A nanobody against a glutaredoxin domain-containing protein from Fusobacteriales

The surface this nanobody covers on its target, a glutaredoxin domain-containing protein from Fusobacteriales, combines an acidic patch with a helix end and loop that carry aromatic side chains. All structures and outcomes here come from computation, not from measurement.

The target sequence is: MPKVYGSMLCPDCIEAKEYFEKVNYKYEFVNITESMQNLKEFLALRDNRREFQEVKKFGYIGIPAILTDDNKIILGDEVLEVK

The starting nanobody, numbered sequentially rather than by an antibody scheme, is: EVQLVESGGGLVQAGDSLRLSCTASGRTSDIFNVAWFRQAPGKEREFVSVINWPGGPTDYADSVRGRFSISADSAKNTVYLQMNSLKPEDTAVYYCAVNYHFSSYRMYSEKEYAHWGQGTQVTVSS

Predicted starting complex, target first:
């Protein structure tokens, strides 16, 4: 099952959740502001995956972020394109 | 809210330089990125350059990289676009825009920009 890293404090994550429900996209939500363990899991991903290089350069958090079952990272506008 | 005013446009010849200014007033403390977009006649508006406000990293569209330079003067709430080696293809209305979002990485999309200036015309004759 894909993991979605995000927070309900993040308007873009709320938008993504509404989209996922609309298109019946199944996922596990990892709320990075709900526990330090979840935050650490996300930061390990963000620090090691090259898809986050420009995210980090420009000071973005990089959420919502999708980690697919086949180990791909989906960010930005593409989050609202999954099916 | 924030208001953006572009200035510095004009008619120049190919090879000339021109500096555009974008001055922000009102709510400026929460600005995350300031970007320049341009729209040539009959074309869609396209990304030109971005600065992470006020003195952060910058990026450029490939068509202007090496010729254009974006900078900021936060004391004046102003962003500049220095346009060197201008070409007729650079003819367009130039818009500045700001966003406040820092969660998603979407800085090249005009849809991410909440507020826009009225634009300033740049015309480059051959």

The binder's CDR1 and CDR2 lie against target Phe58 and Tyr60. Its CDR3 hydrogen bonds to the backbone of target Ile61, Gly62 and Ile63 and reaches the acidic Asp12, Glu15 and Asp77. Each design is made from, and compared with, the best one so far, called the reference.

The first design combines S103T and R106N. Binder Ser103 makes backbone hydrogen bonds with target Gly62 and Ile63, while Arg106 forms salt bridges with target Glu15 and Asp77. Together, the substitutions are predicted to impair binding. No reliable binding arrangement emerges. Losing a positive charge beside acidic residues is a plausible cause, but branched threonine could also disturb the backbone pairing.

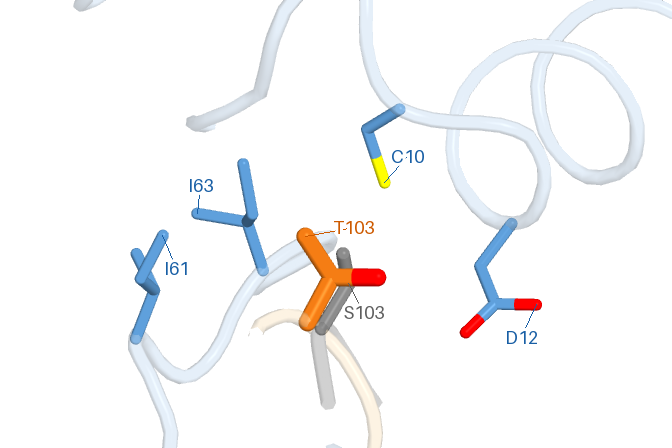
S103T near target Cys10, Asp12, Ile61 and Ile63, with the old side chain gray, the new one orange and target residues blue. These views use one predicted model apiece and draw its polar contacts as dashes; the text goes by what most predictions agree on, which may be fewer bonds.

Next come N52D and S104H. Binder Asn52 only grazes target Phe58, whereas Ser104 hydrogen bonds to target Asp12 and the Ile63 backbone. The pair sharply reduces predicted affinity. The binder's placement becomes uncertain. A rigid histidine ring may not reproduce serine's bonds, or aspartate may sit poorly beside an aromatic ring.

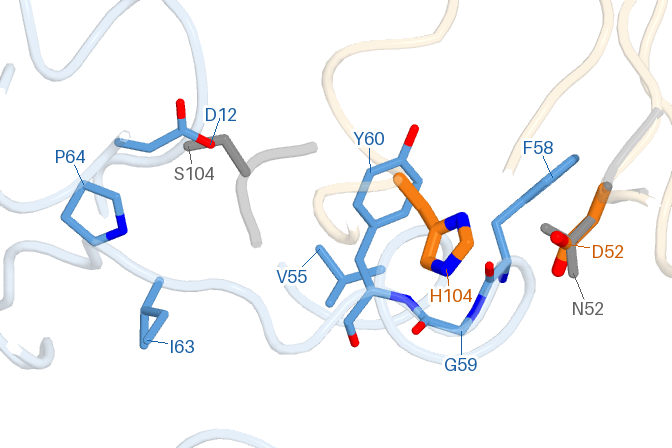
S104H and N52D laid onto the earlier design's pose, near target Asp12, Phe58 and Ile63.

N33M and M107W change binder Asn33, which hydrogen bonds to target Tyr60, and Met107, which rests against target Phe58 and Tyr60. This variant is modelled to engage the target less strongly than the reference. With no dependable complex to inspect, either the loss of asparagine's amide or the bulk of tryptophan could be responsible.

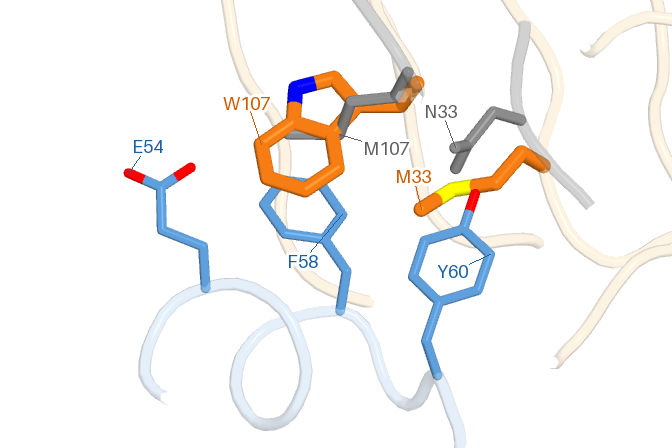
M107W and N33M with target Glu54, Phe58 and Tyr60.

Y108R replaces a binder tyrosine that just brushes target Glu54. It has essentially no effect on predicted binding, so the reference stays. The arginine makes no lasting target contact, although binder Tyr105 now touches target Phe58. A nearby opposite charge evidently does not guarantee a salt bridge.

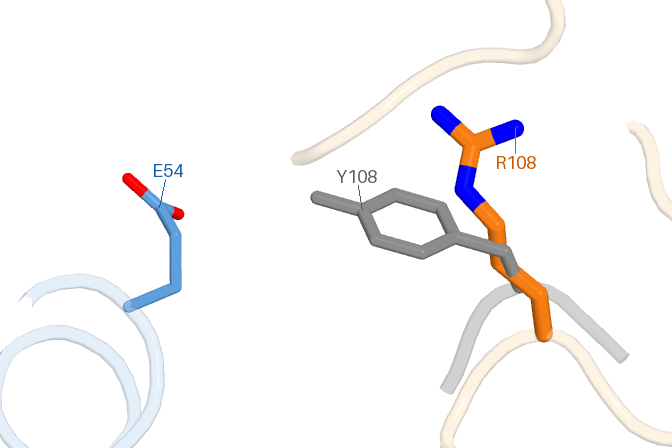
Y108R beside target Glu54.

N33I and M107R return to the binder's hydrogen bond with target Tyr60 and its methionine against target Phe58 and Tyr60. The combination greatly lowers computed affinity. The model cannot place this binder with confidence. Isoleucine's side chain cannot hydrogen bond, and arginine brings charge to a largely nonpolar contact; either might account for the result.

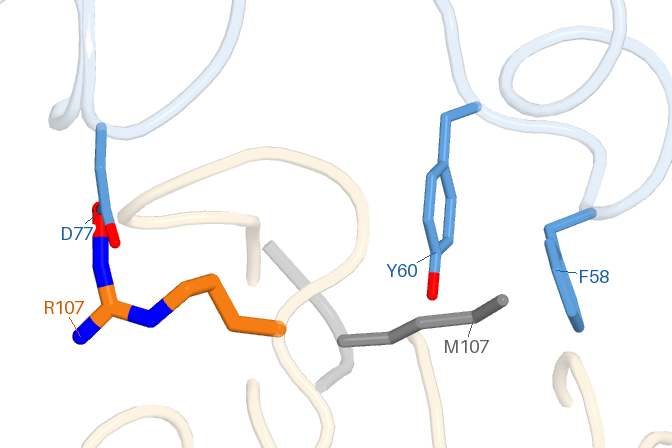
M107R with target Phe58, Tyr60 and Asp77.

P57L alters the CDR2 proline that lies against target Lys57 and Phe58. The variant is expected to engage the target far less strongly than the reference. Its position on the target is unresolved. Leucine is also nonpolar, so what matters may be proline's ring, which restrains the loop and can stack against phenylalanine.

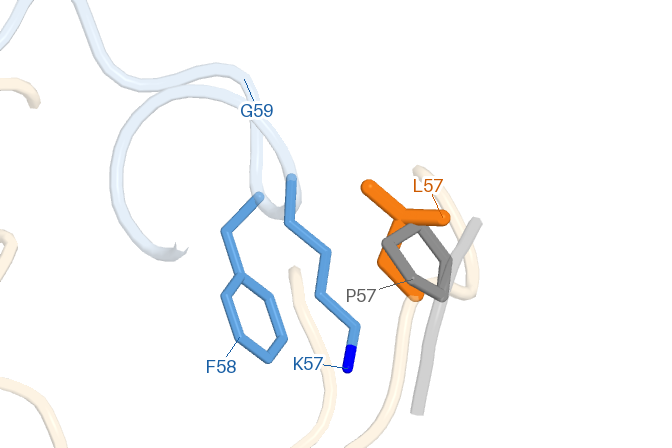
P57L with target Lys57, Phe58 and Gly59.

N33W, on its own, replaces the binder asparagine that hydrogen bonds to target Tyr60. It severely impairs predicted binding. No trustworthy complex forms, and this time the loss belongs to position 33 alone. A small polar side chain probably fits here in a way that a large ring cannot.

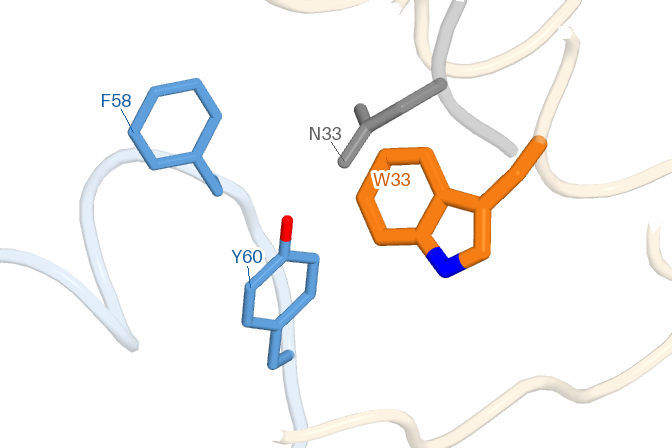
N33W with target Phe58 and Tyr60.

F32L changes the neighboring CDR1 phenylalanine, which covers target Gly59 and Tyr60. The substitution is predicted to reduce affinity greatly. The binding arrangement is left in doubt. Glycine has no side chain and leaves its backbone exposed, which a flat ring may cover better than a branched leucine does.

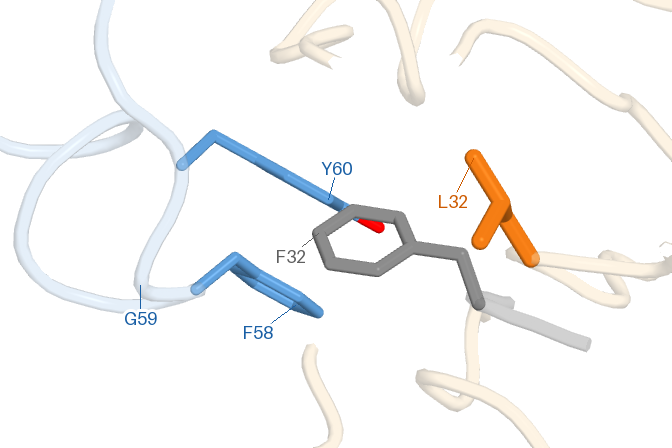
F32L with target Phe58, Gly59 and Tyr60.

Y108L revisits the binder tyrosine at the fringe of target Glu54. In the model, this variant engages the target about as strongly as the reference, which is kept. Leucine makes no persistent contact, and binder Tyr105 again reaches target Phe58. Since charged and nonpolar replacements behave alike, position 108 seems to contribute little.

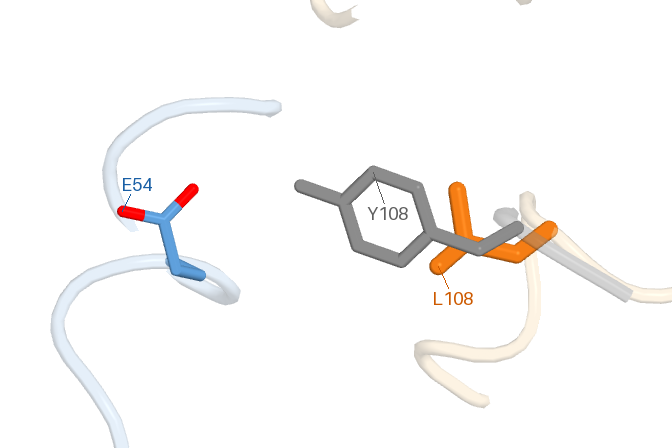
Y108L beside target Glu54.

H101Y replaces a CDR3 histidine that lightly touches target Asp12 and Tyr60. The substitution strongly impairs computed binding. No convincing placement is found. Histidine's sparse contacts do not explain so large a loss, though a longer ring may crowd the interface or distort the loop.

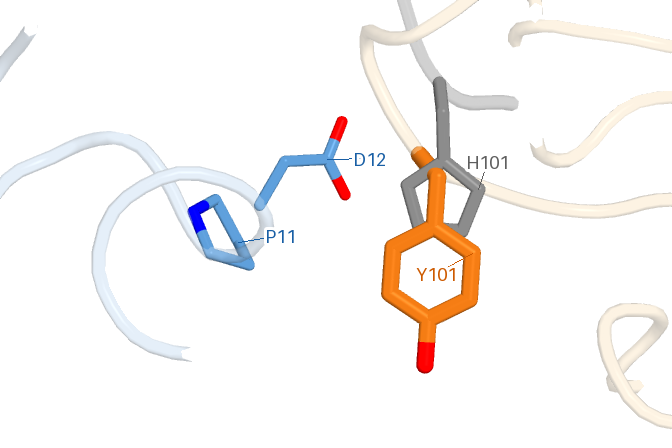
H101Y with target Pro11 and Asp12.

P57A and Y105W change binder Pro57, against target Lys57 and Phe58, and Tyr105, against target Glu54, Val55 and Tyr60. The pair reduces predicted affinity. The complex is too uncertain to read. Alanine gives up proline's rigidity and tryptophan needs more room than tyrosine, but their effects cannot be separated.

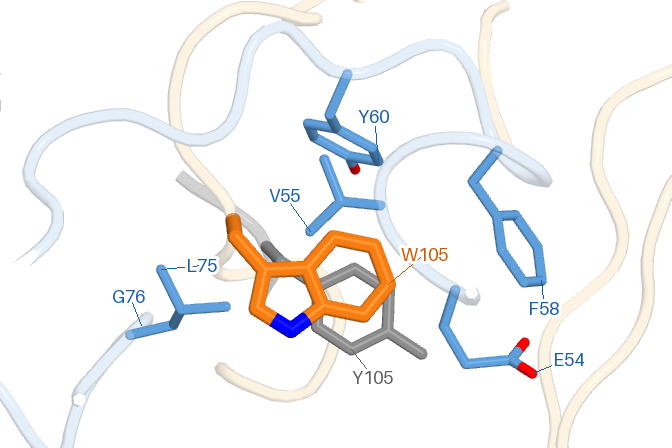
Y105W with target Glu54, Val55, Phe58 and Tyr60.

H101D returns to the binder histidine at the edge of target Asp12 and Tyr60. This variant is predicted to engage the target more strongly, and it becomes the reference. The new aspartate lies near target Asp12, where like charges should repel, so the contacts do not explain the gain. Set beside H101Y, it suggests that a smaller side chain suits this position.

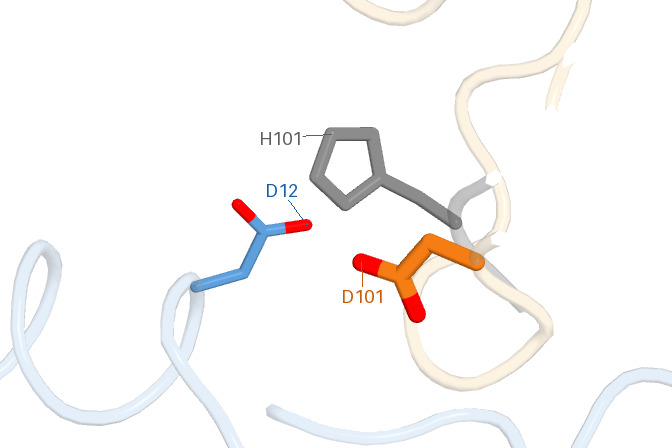
H101D beside target Asp12.

D101N and S104R alter that binder aspartate and Ser104, which both touches and hydrogen bonds to target Asp12. Together they improve predicted binding, and both are carried forward. Asn101 hydrogen bonds to target Asp12, while Arg104 forms salt bridges with target Asp12 and Glu15, which binder Arg106 gives up. Arg104 also touches target Gly76 and bonds backbone to backbone with target Ile63. Removing a repulsion and adding a positive charge should both suit this acidic patch, so neither gets sole credit.

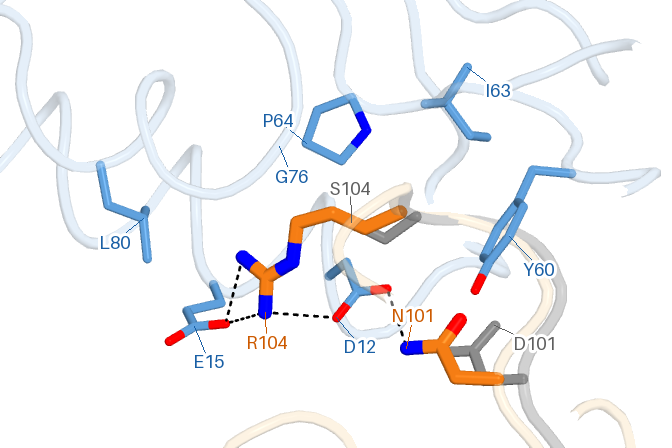
S104R and D101N with target Asp12, Glu15, Ile63 and Gly76.

P57W and R104N replace the binder proline against target Lys57 and Phe58 and the arginine paired with target Asp12 and Glu15. The combination lowers computed affinity. Trp57 touches target Phe58 and hydrogen bonds to its backbone, but leaves Lys57. Asn104 rests on target Asp12 and Pro64 and keeps the backbone bond to Ile63, while binder Arg106 regains Asp12. The loss of Arg104's salt bridges, of proline's ring, or of both probably outweighs the new contacts.

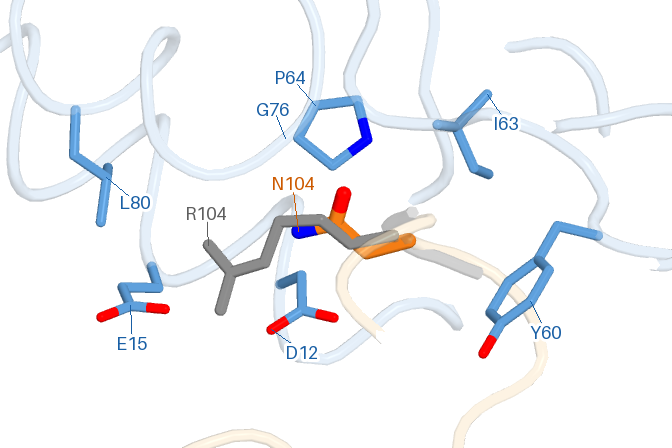
R104N with target Asp12, Glu15, Ile63 and Pro64.

F102M and Y105W change binder Phe102, which lies on target Ile61 and bonds to its backbone, and Tyr105, against target Glu54, Val55 and Tyr60. The variant is modelled to engage the target less strongly than the reference. Yet both new residues keep these contacts, and Trp105 adds target Phe58. Binder Asn99 and Tyr108 also gain hydrogen bonds to target Tyr60 and Glu54, respectively. The contacts do not explain the decline; a design can touch more and still fare worse.

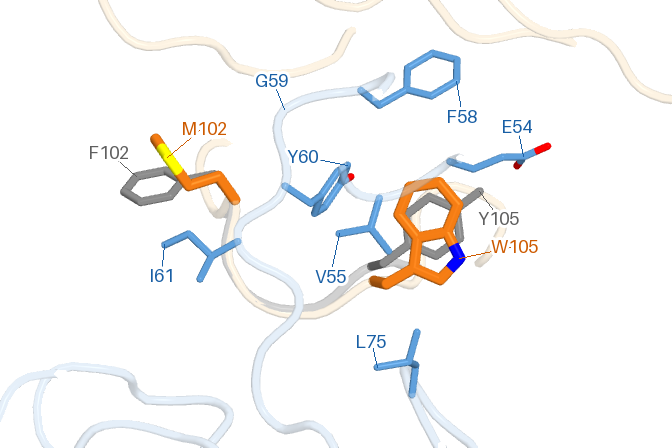
Y105W and F102M with target Glu54, Val55, Phe58, Tyr60 and Ile61.

N33A and R104S remove the binder's amide bonded to target Tyr60 and its arginine paired with target Asp12 and Glu15. The substitutions severely impair predicted binding. The binder no longer settles convincingly on the target. Earlier references accommodated Ser104, which casts suspicion on N33A, although the lost salt bridges may contribute too.

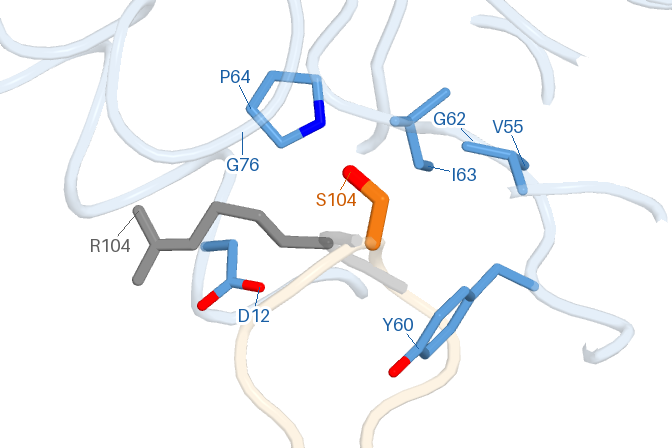
R104S with target Asp12, Ile63 and Gly76.

N99D and S109N change CDR3 residues that only skim target Tyr60 and Asp77, respectively. The pair enhances predicted affinity and becomes the reference. Asn109 hydrogen bonds to target Asp77, while Asp99 has no steady target contact. Binder Val50 regains target Phe58, and binder Arg104 loses its contacts with target Ile63 and Gly76. Asparagine's longer reach is a likely benefit, but an indirect effect of Asp99 cannot be excluded.

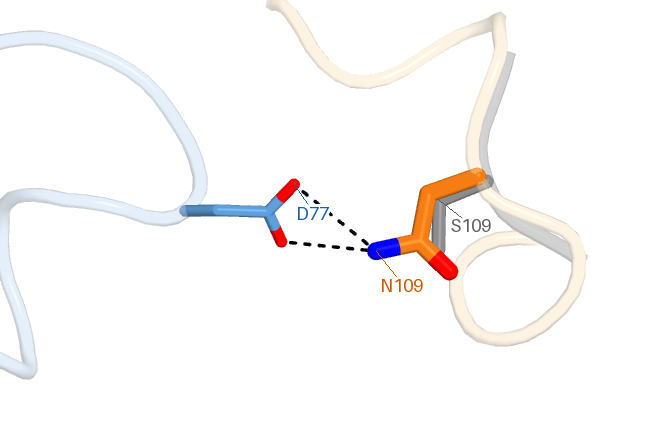
S109N beside target Asp77.

This design is the best overall. It differs from the start by N99D, H101N, S104R and S109N, has a confidently modelled interface, and is predicted to bind far better.

Its sequence is: EVQLVESGGGLVQAGDSLRLSCTASGRTSDIFNVAWFRQAPGKEREFVSVINWPGGPTDYADSVRGRFSISADSAKNTVYLQMNSLKPEDTAVYYCAVDYNFSRYRMYNEKEYAHWGQGTQVTVSS

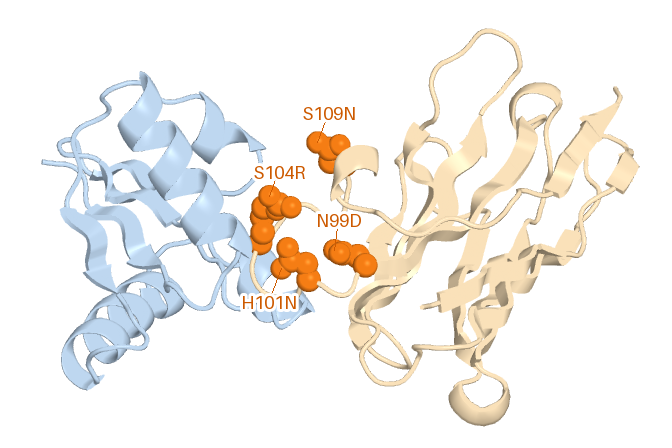
The whole final complex, with the target pale blue, the binder pale orange and the side chains that differ from the start as orange spheres.

Around target Phe58, Gly59 and Tyr60, the predictions favor keeping the binder's original fit: aromatic Phe32, small polar Asn33 and rigid Pro57. Tyr105 and Met107 also seem worth keeping, though they were changed only in pairs. Binder Phe102 and Ser103 anchor CDR3 to the backbone of target Ile61 through Ile63.

At the acidic patch, the predictions favor positive charges and neutral hydrogen bond donors: binder Asn101 for target Asp12, Arg104 for Asp12 and Glu15, and Arg106 and Asn109 for Asp77. Binder position 108 tolerates very different side chains. The changes to avoid are large rings at binder positions 33 and 101, leucine at 32 or 57, and probably removal of either arginine.